Biochemist: The target is a DUF4222 domain-containing protein from Acinetobacter, and the binder is an antibody Fv. Which surface does it cover?

Structural biologist: Mostly a sheet face: target strand residues K36 to T38, L41, S43 and L50 to A54. Around it lie loop residues S5 to K7, Q21 to F25, Q39 and R40, plus N56 and E57 at a helix. The middle is greasy, while the rim carries charge: R23, R40 and K7 are positive, E6 and E57 negative.

Biochemist: Here are the sequences, each antibody chain numbered sequentially from its first residue.
Target: MLEQSEKYDFLIGDVVVLTKQCRNFYSNDLFEIKGKATQRLWSIKSSNHLIIVATNEIRSASVAELQAKRRLTKAEQALAEVS
Starting Fv, heavy then light: VH: QVQLPESGPRLVKPSETLSLTCSVSGESINNDRYWWTWIRQHPGKGLEWIGNIDPRGDTYYSPSLKTRLTISIDTSKNQFYLRLNSATAADTAVYYCARESSITVPQIYTYLVMDVWGQGTTVTVSS VL: DIVMTQSPLSLPVTPGEPASISCRSSQSSVDEEGFLSLDWYLQKPGQSPQLLIYLASYRFSGVPDRFSGSGSGTYFTLKISRVEAEDVGVYYCMQESVNESTFGQGTKVEIK

Folding the sequences together gives this model.
Amino acid sequence: MLEQSEKYDFLIGDVVVLTKQCRNFYSNDLFEIKGKATQRLWSIKSSNHLIIVATNEIRSASVAELQAKRRLTKAEQALAEVS
Amino acid sequence: QVQLPESGPRLVKPSETLSLTCSVSGESINNDRYWWTWIRQHPGKGLEWIGNIDPRGDTYYSPSLKTRLTISIDTSKNQFYLRLNSATAADTAVYYCARESSITVPQIYTYLVMDVWGQGTTVTVSS
Amino acid sequence: DIVMTQSPLSLPVTPGEPASISCRSSQSSVDEEGFLSLDWYLQKPGQSPQLLIYLASYRFSGVPDRFSGSGSGTYFTLKISRVEAEDVGVYYCMQESVNESTFGQGTKVEIK
Repeated sequence: MLEQSEKYDFLIGDVVVLTKQCRNFYSNDLFEIKGKATQRLWSIKSSNHLIIVATNEIRSASVAELQAKRRLTKAEQALAEVS
Repeated sequence: QVQLPESGPRLVKPSETLSLTCSVSGESINNDRYWWTWIRQHPGKGLEWIGNIDPRGDTYYSPSLKTRLTISIDTSKNQFYLRLNSATAADTAVYYCARESSITVPQIYTYLVMDVWGQGTTVTVSS
Repeated sequence: DIVMTQSPLSLPVTPGEPASISCRSSQSSVDEEGFLSLDWYLQKPGQSPQLLIYLASYRFSGVPDRFSGSGSGTYFTLKISRVEAEDVGVYYCMQESVNESTFGQGTKVEIK
């Protein structure tokens, strides 16, 4: 039941994008989870970057983002969902 | 100036629940760059991490306390809380709340530090 | 479980002389990216703890440059190049793992 999950733990290999909480670094890359560094910090890698981020600075990539191979804006995601 | 006064009963009877409040002043507790942390210090001993919570309510607890421990947050009151059930004399300590902040480091992008601490409040568990 | 072992536990010092405190972790927190989680705190008499050093070697804002940190893997050192009377108190190292945060036992620095 997806309703039971109140806390997201990522798995190695999951594809994520940066959220708006990630204020000091900007990228539209898709990142792969490489590992968990601490309780709340993750090592993530793209073709351009290898960085450490907090759990709230990432989210799972959507299907539309996987297809586009980049992070999409809220408007871009909404458009992809209707097409 | 951010301040984190701790408050709550200073004397708790054995088997009762230890309950403390940390009141955050000088900024909003509802800030995604912060985690809110409880730490304690037993008489004549060192610091012990208890747990933390973010504004969304995600918690991380010390394994040794997890079965008795609840940390919660009320963003509308700008407060977060500690509840420790089934208190014993071993829970006698000075209790601190702390702000844990994200900072950017050139070789990595996020690192977390406890940069603001409350003054501490002593709780005695005794008959 | 991480065990953080500090040495020495008591460190009497003469003002103006150097001091060194070590911290050993029972396991490394370094991943393939070389990330290290190790912080140093000072609790002066009658006060709350305060952050001195983060990520093993970075001085926190307002911390005097006589404080320096170093180390990697499982062994870390805090140094005070010339101890001042105001530097007395208990120094704690701290490390966050995937399961918990753990403080060392503390090193009490006092003027002899």

Structural biologist: One caution: every structure and every binding call here is computed, and no laboratory measurement supports them.

Biochemist: Start with a pair, heavy L112K in CDR-H3 and light S97Y in CDR-L3. What happens?

Structural biologist: The variant is predicted to diminish binding sharply, so the parent stays. In the parent, heavy L112 lies against target R40 and L41, and the backbone of light S97 hydrogen-bonds with the backbone of Q39. Neither new side chain gets a reliable placement. Lysine does bring positive charge towards R40, which may contribute, but the pair cannot be split here.

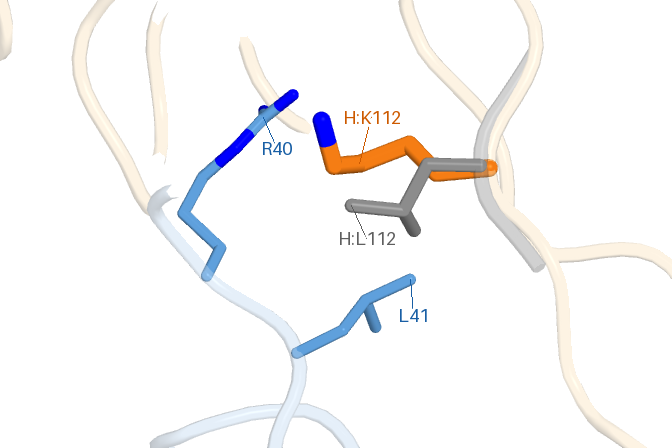
Heavy L112K laid onto the earlier design's pose, with the old side chain gray, the new one orange and target residues R40 and L41 blue. These views use one predicted model apiece and draw its polar contacts as dashes; the text goes by what most predictions agree on, which may be fewer bonds.

Biochemist: Next, light E100P, also in CDR-L3, on that same parent.

Structural biologist: The modelled interaction gets much weaker. Light E100 has only marginal contact with target Q39, so little is lost directly, and the model is unsure where P100 sits. Proline is rigid, so it may disturb the loop whose neighbours, light S97 and N99, hydrogen-bond to Q39 through their backbones. That is an inference.

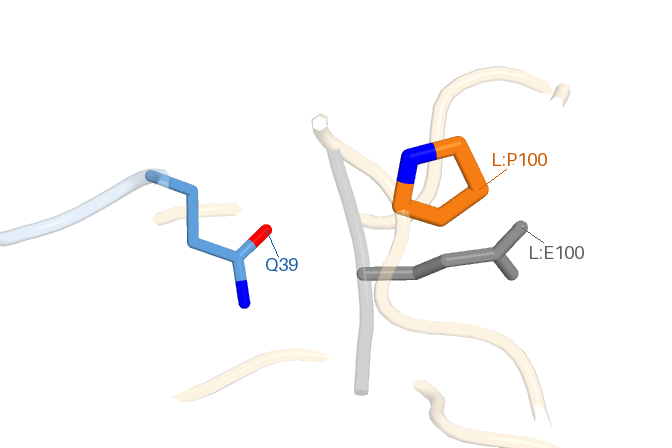
Light E100P, shown with target residue Q39.

Biochemist: What if heavy L112K comes with heavy I108M instead?

Structural biologist: Affinity is expected to hold about level, and the parent is kept. Heavy I108 touches target I52; M108 touches F25 and I51. K112 now sits near R40, positive beside positive. Heavy E100 and light E96 lose their salt bridges with R40, and light N99 loses its backbone hydrogen bond to Q39. In return, heavy N52 hydrogen-bonds to Q39 and R40, and heavy D32 touches N56. These gains may offset the losses. So K112 need not be costly, at least beside M108.

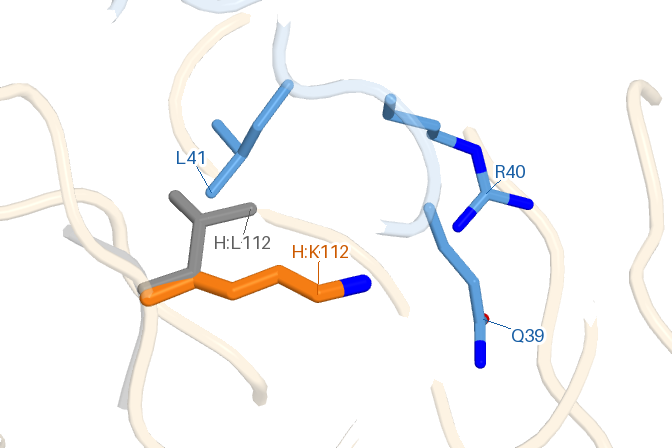
Heavy L112K, shown with target residues Q39, R40 and L41.

Biochemist: Now heavy T110I, in the middle of CDR-H3.

Structural biologist: This edit is expected to reduce affinity. Heavy T110 is well connected: it touches target L41, V53 and E57, hydrogen-bonds to E57, and pairs backbone to backbone with I52. The pose of I110 is uncertain. Isoleucine's side chain cannot hydrogen-bond, so losing the link to E57 is a likely reason.

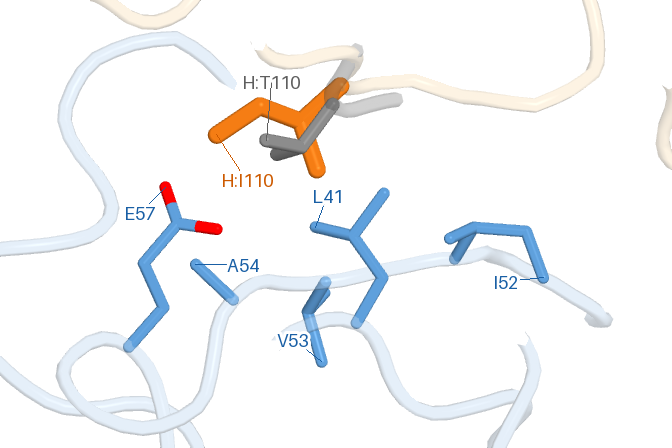
Heavy T110I, shown with target residues L41, I52, V53, A54 and E57.

Biochemist: And heavy T110F, paired with light E100Q?

Structural biologist: Binding is predicted to diminish by a large margin. Phenylalanine also lacks a hydrogen-bonding side chain, and it is much bulkier than threonine, so it probably suits the place beside E57 poorly. Neither new residue is placed with confidence. Light E100 had little contact to lose, but E100Q was not tried alone, so its share is unknown.

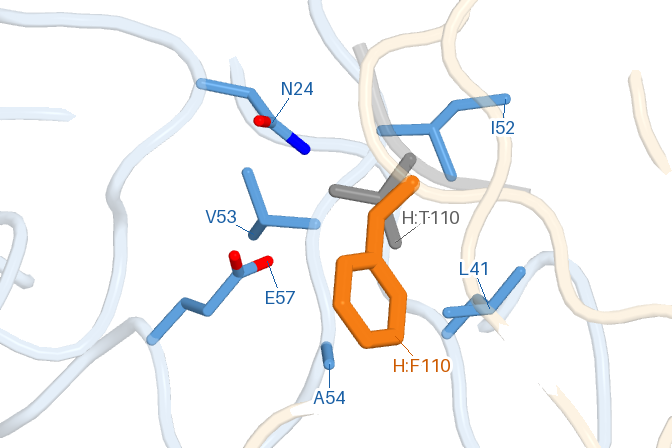
Heavy T110F, shown with target residues N24, L41, I52, V53, A54 and E57.

Biochemist: Heavy Y60N, in CDR-H2, still on the starting parent?

Structural biologist: The modelled interaction stays about as strong, so nothing is carried forward. Heavy Y60 rests on target Q39 and R40, whereas the smaller N60 reaches only Q39. Nearby, light E96 gains a hydrogen bond to Q39 as light N99 loses its backbone one. That exchange may help explain the level result.

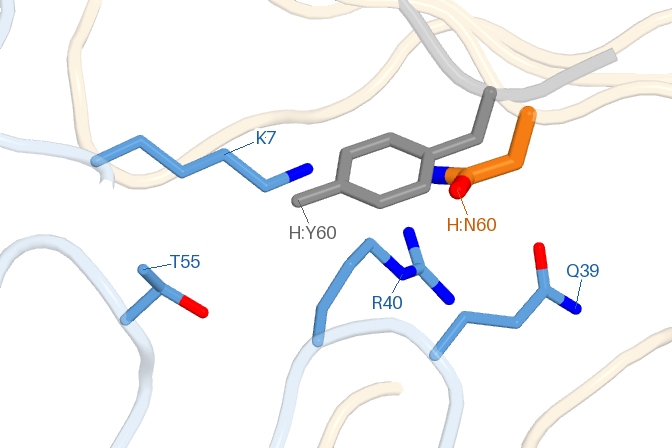
Heavy Y60N, shown with target residues K7, Q39, R40 and T55.

Biochemist: Heavy Y111F removes just a hydroxyl from CDR-H3. Does it matter?

Structural biologist: It is predicted to diminish binding. The contacts do not explain why: heavy Y111 only grazes target L41, and F111 has no dependable pose. The lost hydroxyl may matter within the antibody loop, but that is a guess.

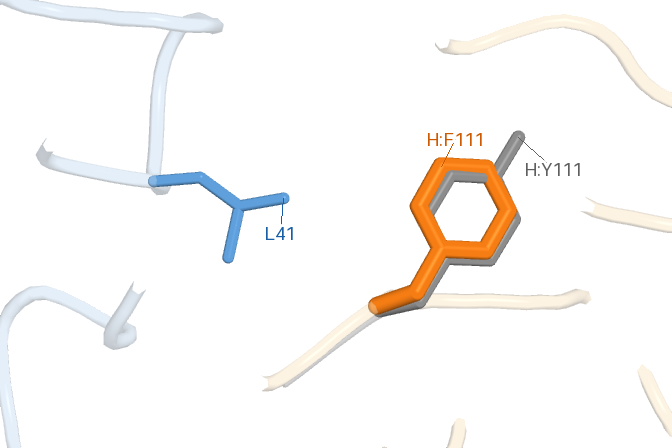
Heavy Y111F, shown with target residue L41.

Biochemist: On the light chain, what about V30F in CDR-L1?

Structural biologist: This variant is predicted to boost binding, and it becomes the new parent. Light V30 has no lasting contact with the target. F30 settles against A37, S43 and I52. A larger, aromatic side chain probably reaches a mostly greasy patch that valine leaves uncovered.

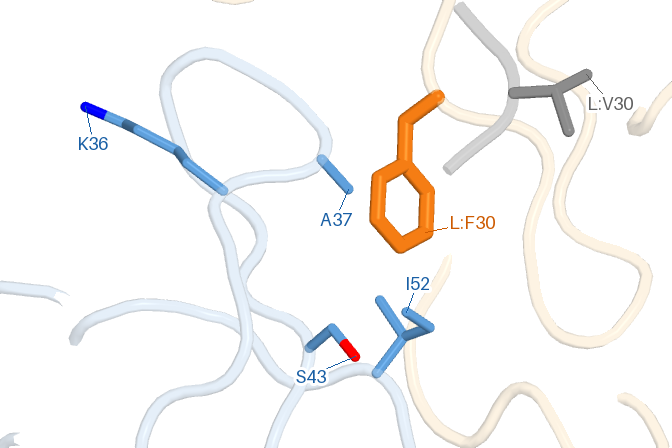
Light V30F, shown with target residues K36, A37, S43 and I52.

Biochemist: With light F30 in the parent, try heavy D32Y in CDR-H1.

Structural biologist: Expected affinity barely moves, and D32 stays. In this parent, heavy D32 touches target Q21, forms a salt bridge with R23, and hydrogen-bonds to N56 through its backbone. Y32 still touches Q21, replaces the salt bridge with a hydrogen bond to R23, and keeps the backbone bond, which does not depend on the side chain. Heavy Y60 loses its contact with K7. One polar link to R23 probably stands in for the other.

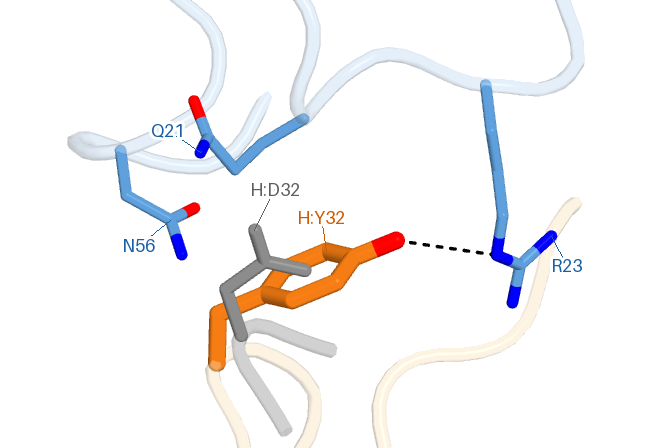
Heavy D32Y, shown with target residues Q21, R23 and N56.

Biochemist: Light E33D shortens an acid in CDR-L1. Any effect?

Structural biologist: No clear change is predicted, so the parent keeps E33. Both light E33 and D33 touch target L50, and the charge is the same. With contact and charge preserved, a level result is unsurprising.

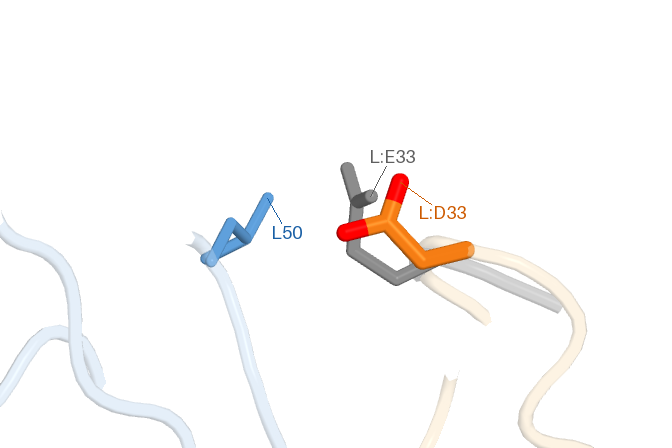
Light E33D, shown with target residue L50.

Biochemist: Next a CDR-H3 pair, heavy Y109W and L112F.

Structural biologist: Together they are expected to enhance affinity, and both pass into the parent. Heavy Y109 touches target N24, F25 and I51; W109 shifts to I51 and I52. Heavy L112 touches R40 and L41, and F112 adds A54, a contact that heavy W35 gives up. Heavy Y60 also gains a hydrogen bond to the backbone of Q39. Larger aromatic surfaces probably suit this greasy strand, though the edits were not separated, so neither earns the credit alone.

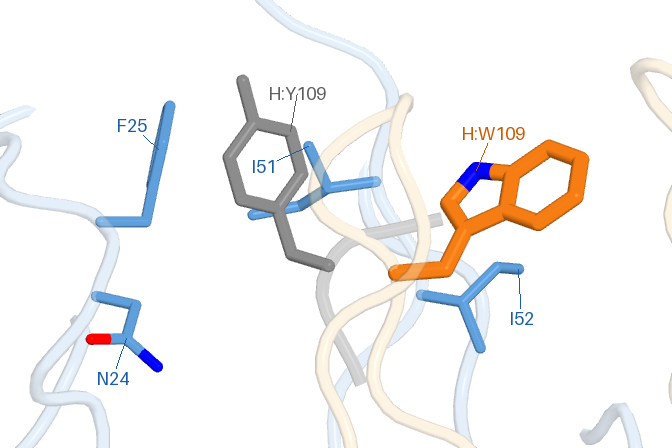
Heavy Y109W, shown with target residues N24, F25, I51 and I52.

Biochemist: On that parent, heavy I108Y in CDR-H3 with light S101T in CDR-L3?

Structural biologist: The modelled interaction gets stronger again, and both edits are carried forward. Heavy I108 and Y108 touch the same target residues, F25 and I51. Light S101 and T101 both hardly reach Q39. Elsewhere, heavy R56 gains contact with E6, while light F30 loses I52. Tyrosine's aromatic ring may suit F25 better, but the contact list does not show that, nor which edit matters.

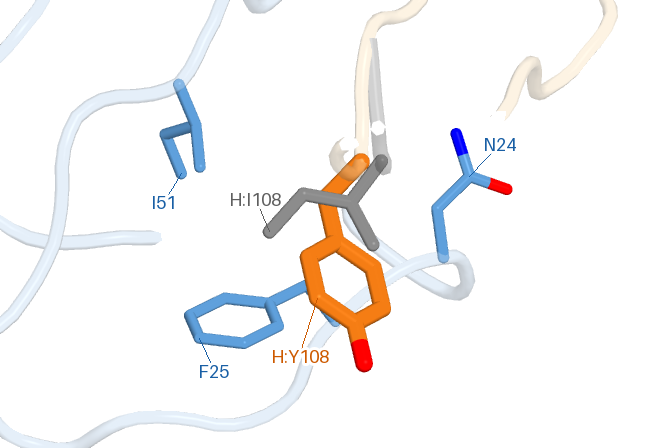
Heavy I108Y, shown with target residues N24, F25 and I51.

Biochemist: Then heavy R56Y in CDR-H2, together with heavy T104S in CDR-H3.

Structural biologist: This pair is expected to reduce affinity, so R56 and T104 remain. Heavy R56 hydrogen-bonds to the backbone of target S5 and lies against E6; Y56 leans on E3, Q4 and S5 instead. Heavy S104 still touches N24 but loses T104's hydrogen bond to it. Heavy D32 also loses its backbone bond to N56. Giving up a positive charge beside acidic E6 is a plausible cost, but T104S could share the blame.

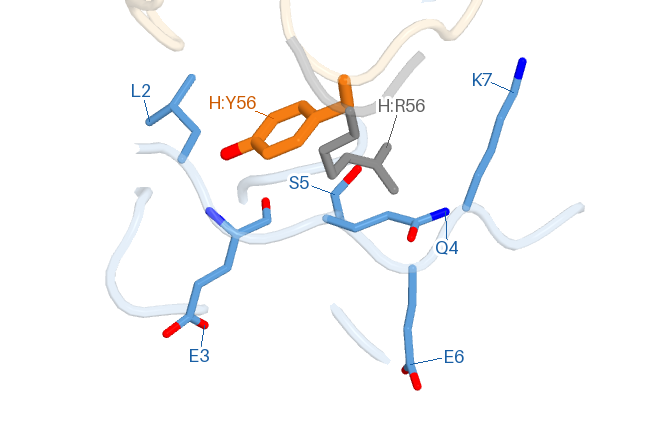
Heavy R56Y, shown with target residues L2, E3, Q4, S5, E6 and K7.

Biochemist: Heavy Q107R in CDR-H3 and light N99E in CDR-L3?

Structural biologist: Predicted binding is about the same, and the parent is unchanged. Heavy Q107 and R107 both make only slight contact with target L50 and I51. Light N99 holds Q39 through its backbone, and E99 does too, so the side chain there probably has some freedom. Heavy R56 loses its contact with E6, with no visible effect on the overall prediction.

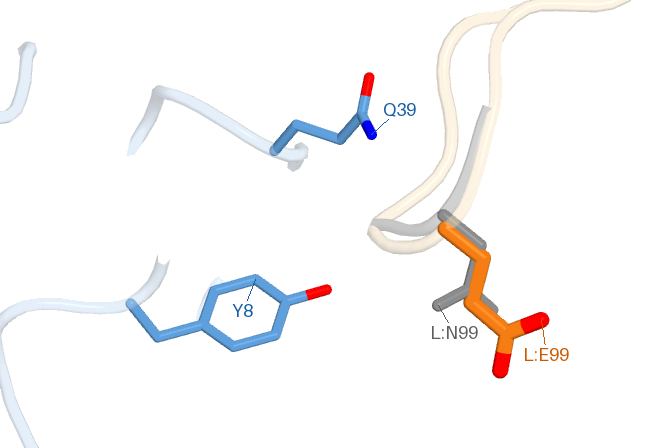
Light N99E, shown with target residues Y8 and Q39.

Biochemist: Back to heavy 110: T110D, with light V98A in CDR-L3.

Structural biologist: The variant is predicted to diminish binding heavily. Heavy D110 hydrogen-bonds to the backbone of target A54 but sits near E57, negative beside negative, where T110 had a hydrogen bond. Light V98 touches K36 and T38, while the smaller A98 keeps only K36. Neighbouring CDR-H3 contacts shift too: heavy Y108 trades F25 for I52, and T104 loses its packing on N24. Charge repulsion at E57 is the likeliest reason, though this pair alone cannot prove it.

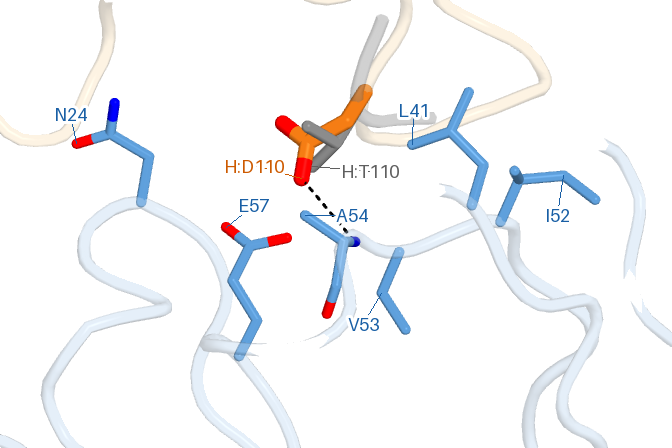
Heavy T110D, shown with target residues N24, L41, I52, V53, A54 and E57.

Biochemist: So what does heavy T110D do by itself, with light V98 left in place?

Structural biologist: It is still expected to reduce affinity by a large margin. D110 keeps the backbone pairing with target I52 and hydrogen-bonds to N24, yet again lies close to E57. Like charges there are the probable problem. T110D is therefore enough for a large predicted loss without V98A, whose own effect stays unknown.

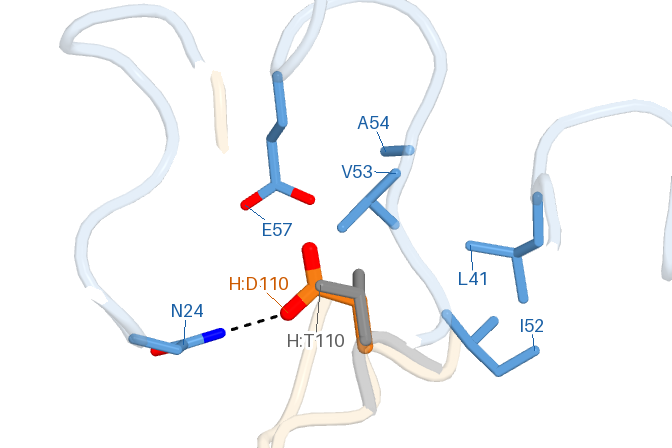
Heavy T110D alone, shown with target residues N24, L41, I52, V53, A54 and E57.

Biochemist: Which design stands as the best, then?

Structural biologist: The parent carrying light V30F and S101T with heavy I108Y, Y109W and L112F. Its binding is predicted to be far stronger than that of the starting Fv.
Best design, heavy then light: VH: QVQLPESGPRLVKPSETLSLTCSVSGESINNDRYWWTWIRQHPGKGLEWIGNIDPRGDTYYSPSLKTRLTISIDTSKNQFYLRLNSATAADTAVYYCARESSITVPQYWTYFVMDVWGQGTTVTVSS VL: DIVMTQSPLSLPVTPGEPASISCRSSQSSFDEEGFLSLDWYLQKPGQSPQLLIYLASYRFSGVPDRFSGSGSGTYFTLKISRVEAEDVGVYYCMQESVNETTFGQGTKVEIK

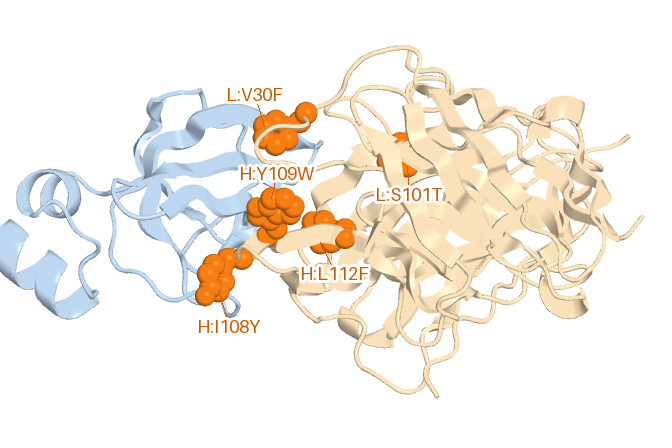
The whole final complex, with the target pale blue, the binder pale orange, and the side chains that differ from the start as orange spheres.

Biochemist: What does this target want from a binder?

Structural biologist: The predictions favor broad, greasy, often aromatic side chains over the target's strands. Light F30, over A37 and S43, has the clearest support, because it was tried alone. Heavy W109 and F112 are favored as a pair, over I51, I52, L41 and A54; heavy Y108, facing F25 and I51, is favored only together with light T101.

Heavy 110 calls for a small, polar, uncharged residue that can hydrogen-bond to E57. Threonine does this; isoleucine and aspartate are each predicted to be worse alone, and phenylalanine was worse alongside another edit. Above all, avoid a negative charge beside E57.

At the rim, match charges. Heavy R56 near E6 looks worth keeping, with doubt because its replacement came with T104S. Heavy E100 and light E96 suit R40 by charge, but neither was edited, and one variant lost both salt bridges without a predicted penalty. Heavy 112 near R40 is better filled with a greasy residue than with lysine, though lysine's cost depended on its partner edit.

Some positions look tolerant: aspartate or tyrosine at heavy 32, and glutamate or aspartate at light 33. Light 99 accepts asparagine or glutamate, probably because its backbone makes the bond to Q39. Keep proline out of light 100, and keep heavy Y111, even though its contacts do not show why it matters.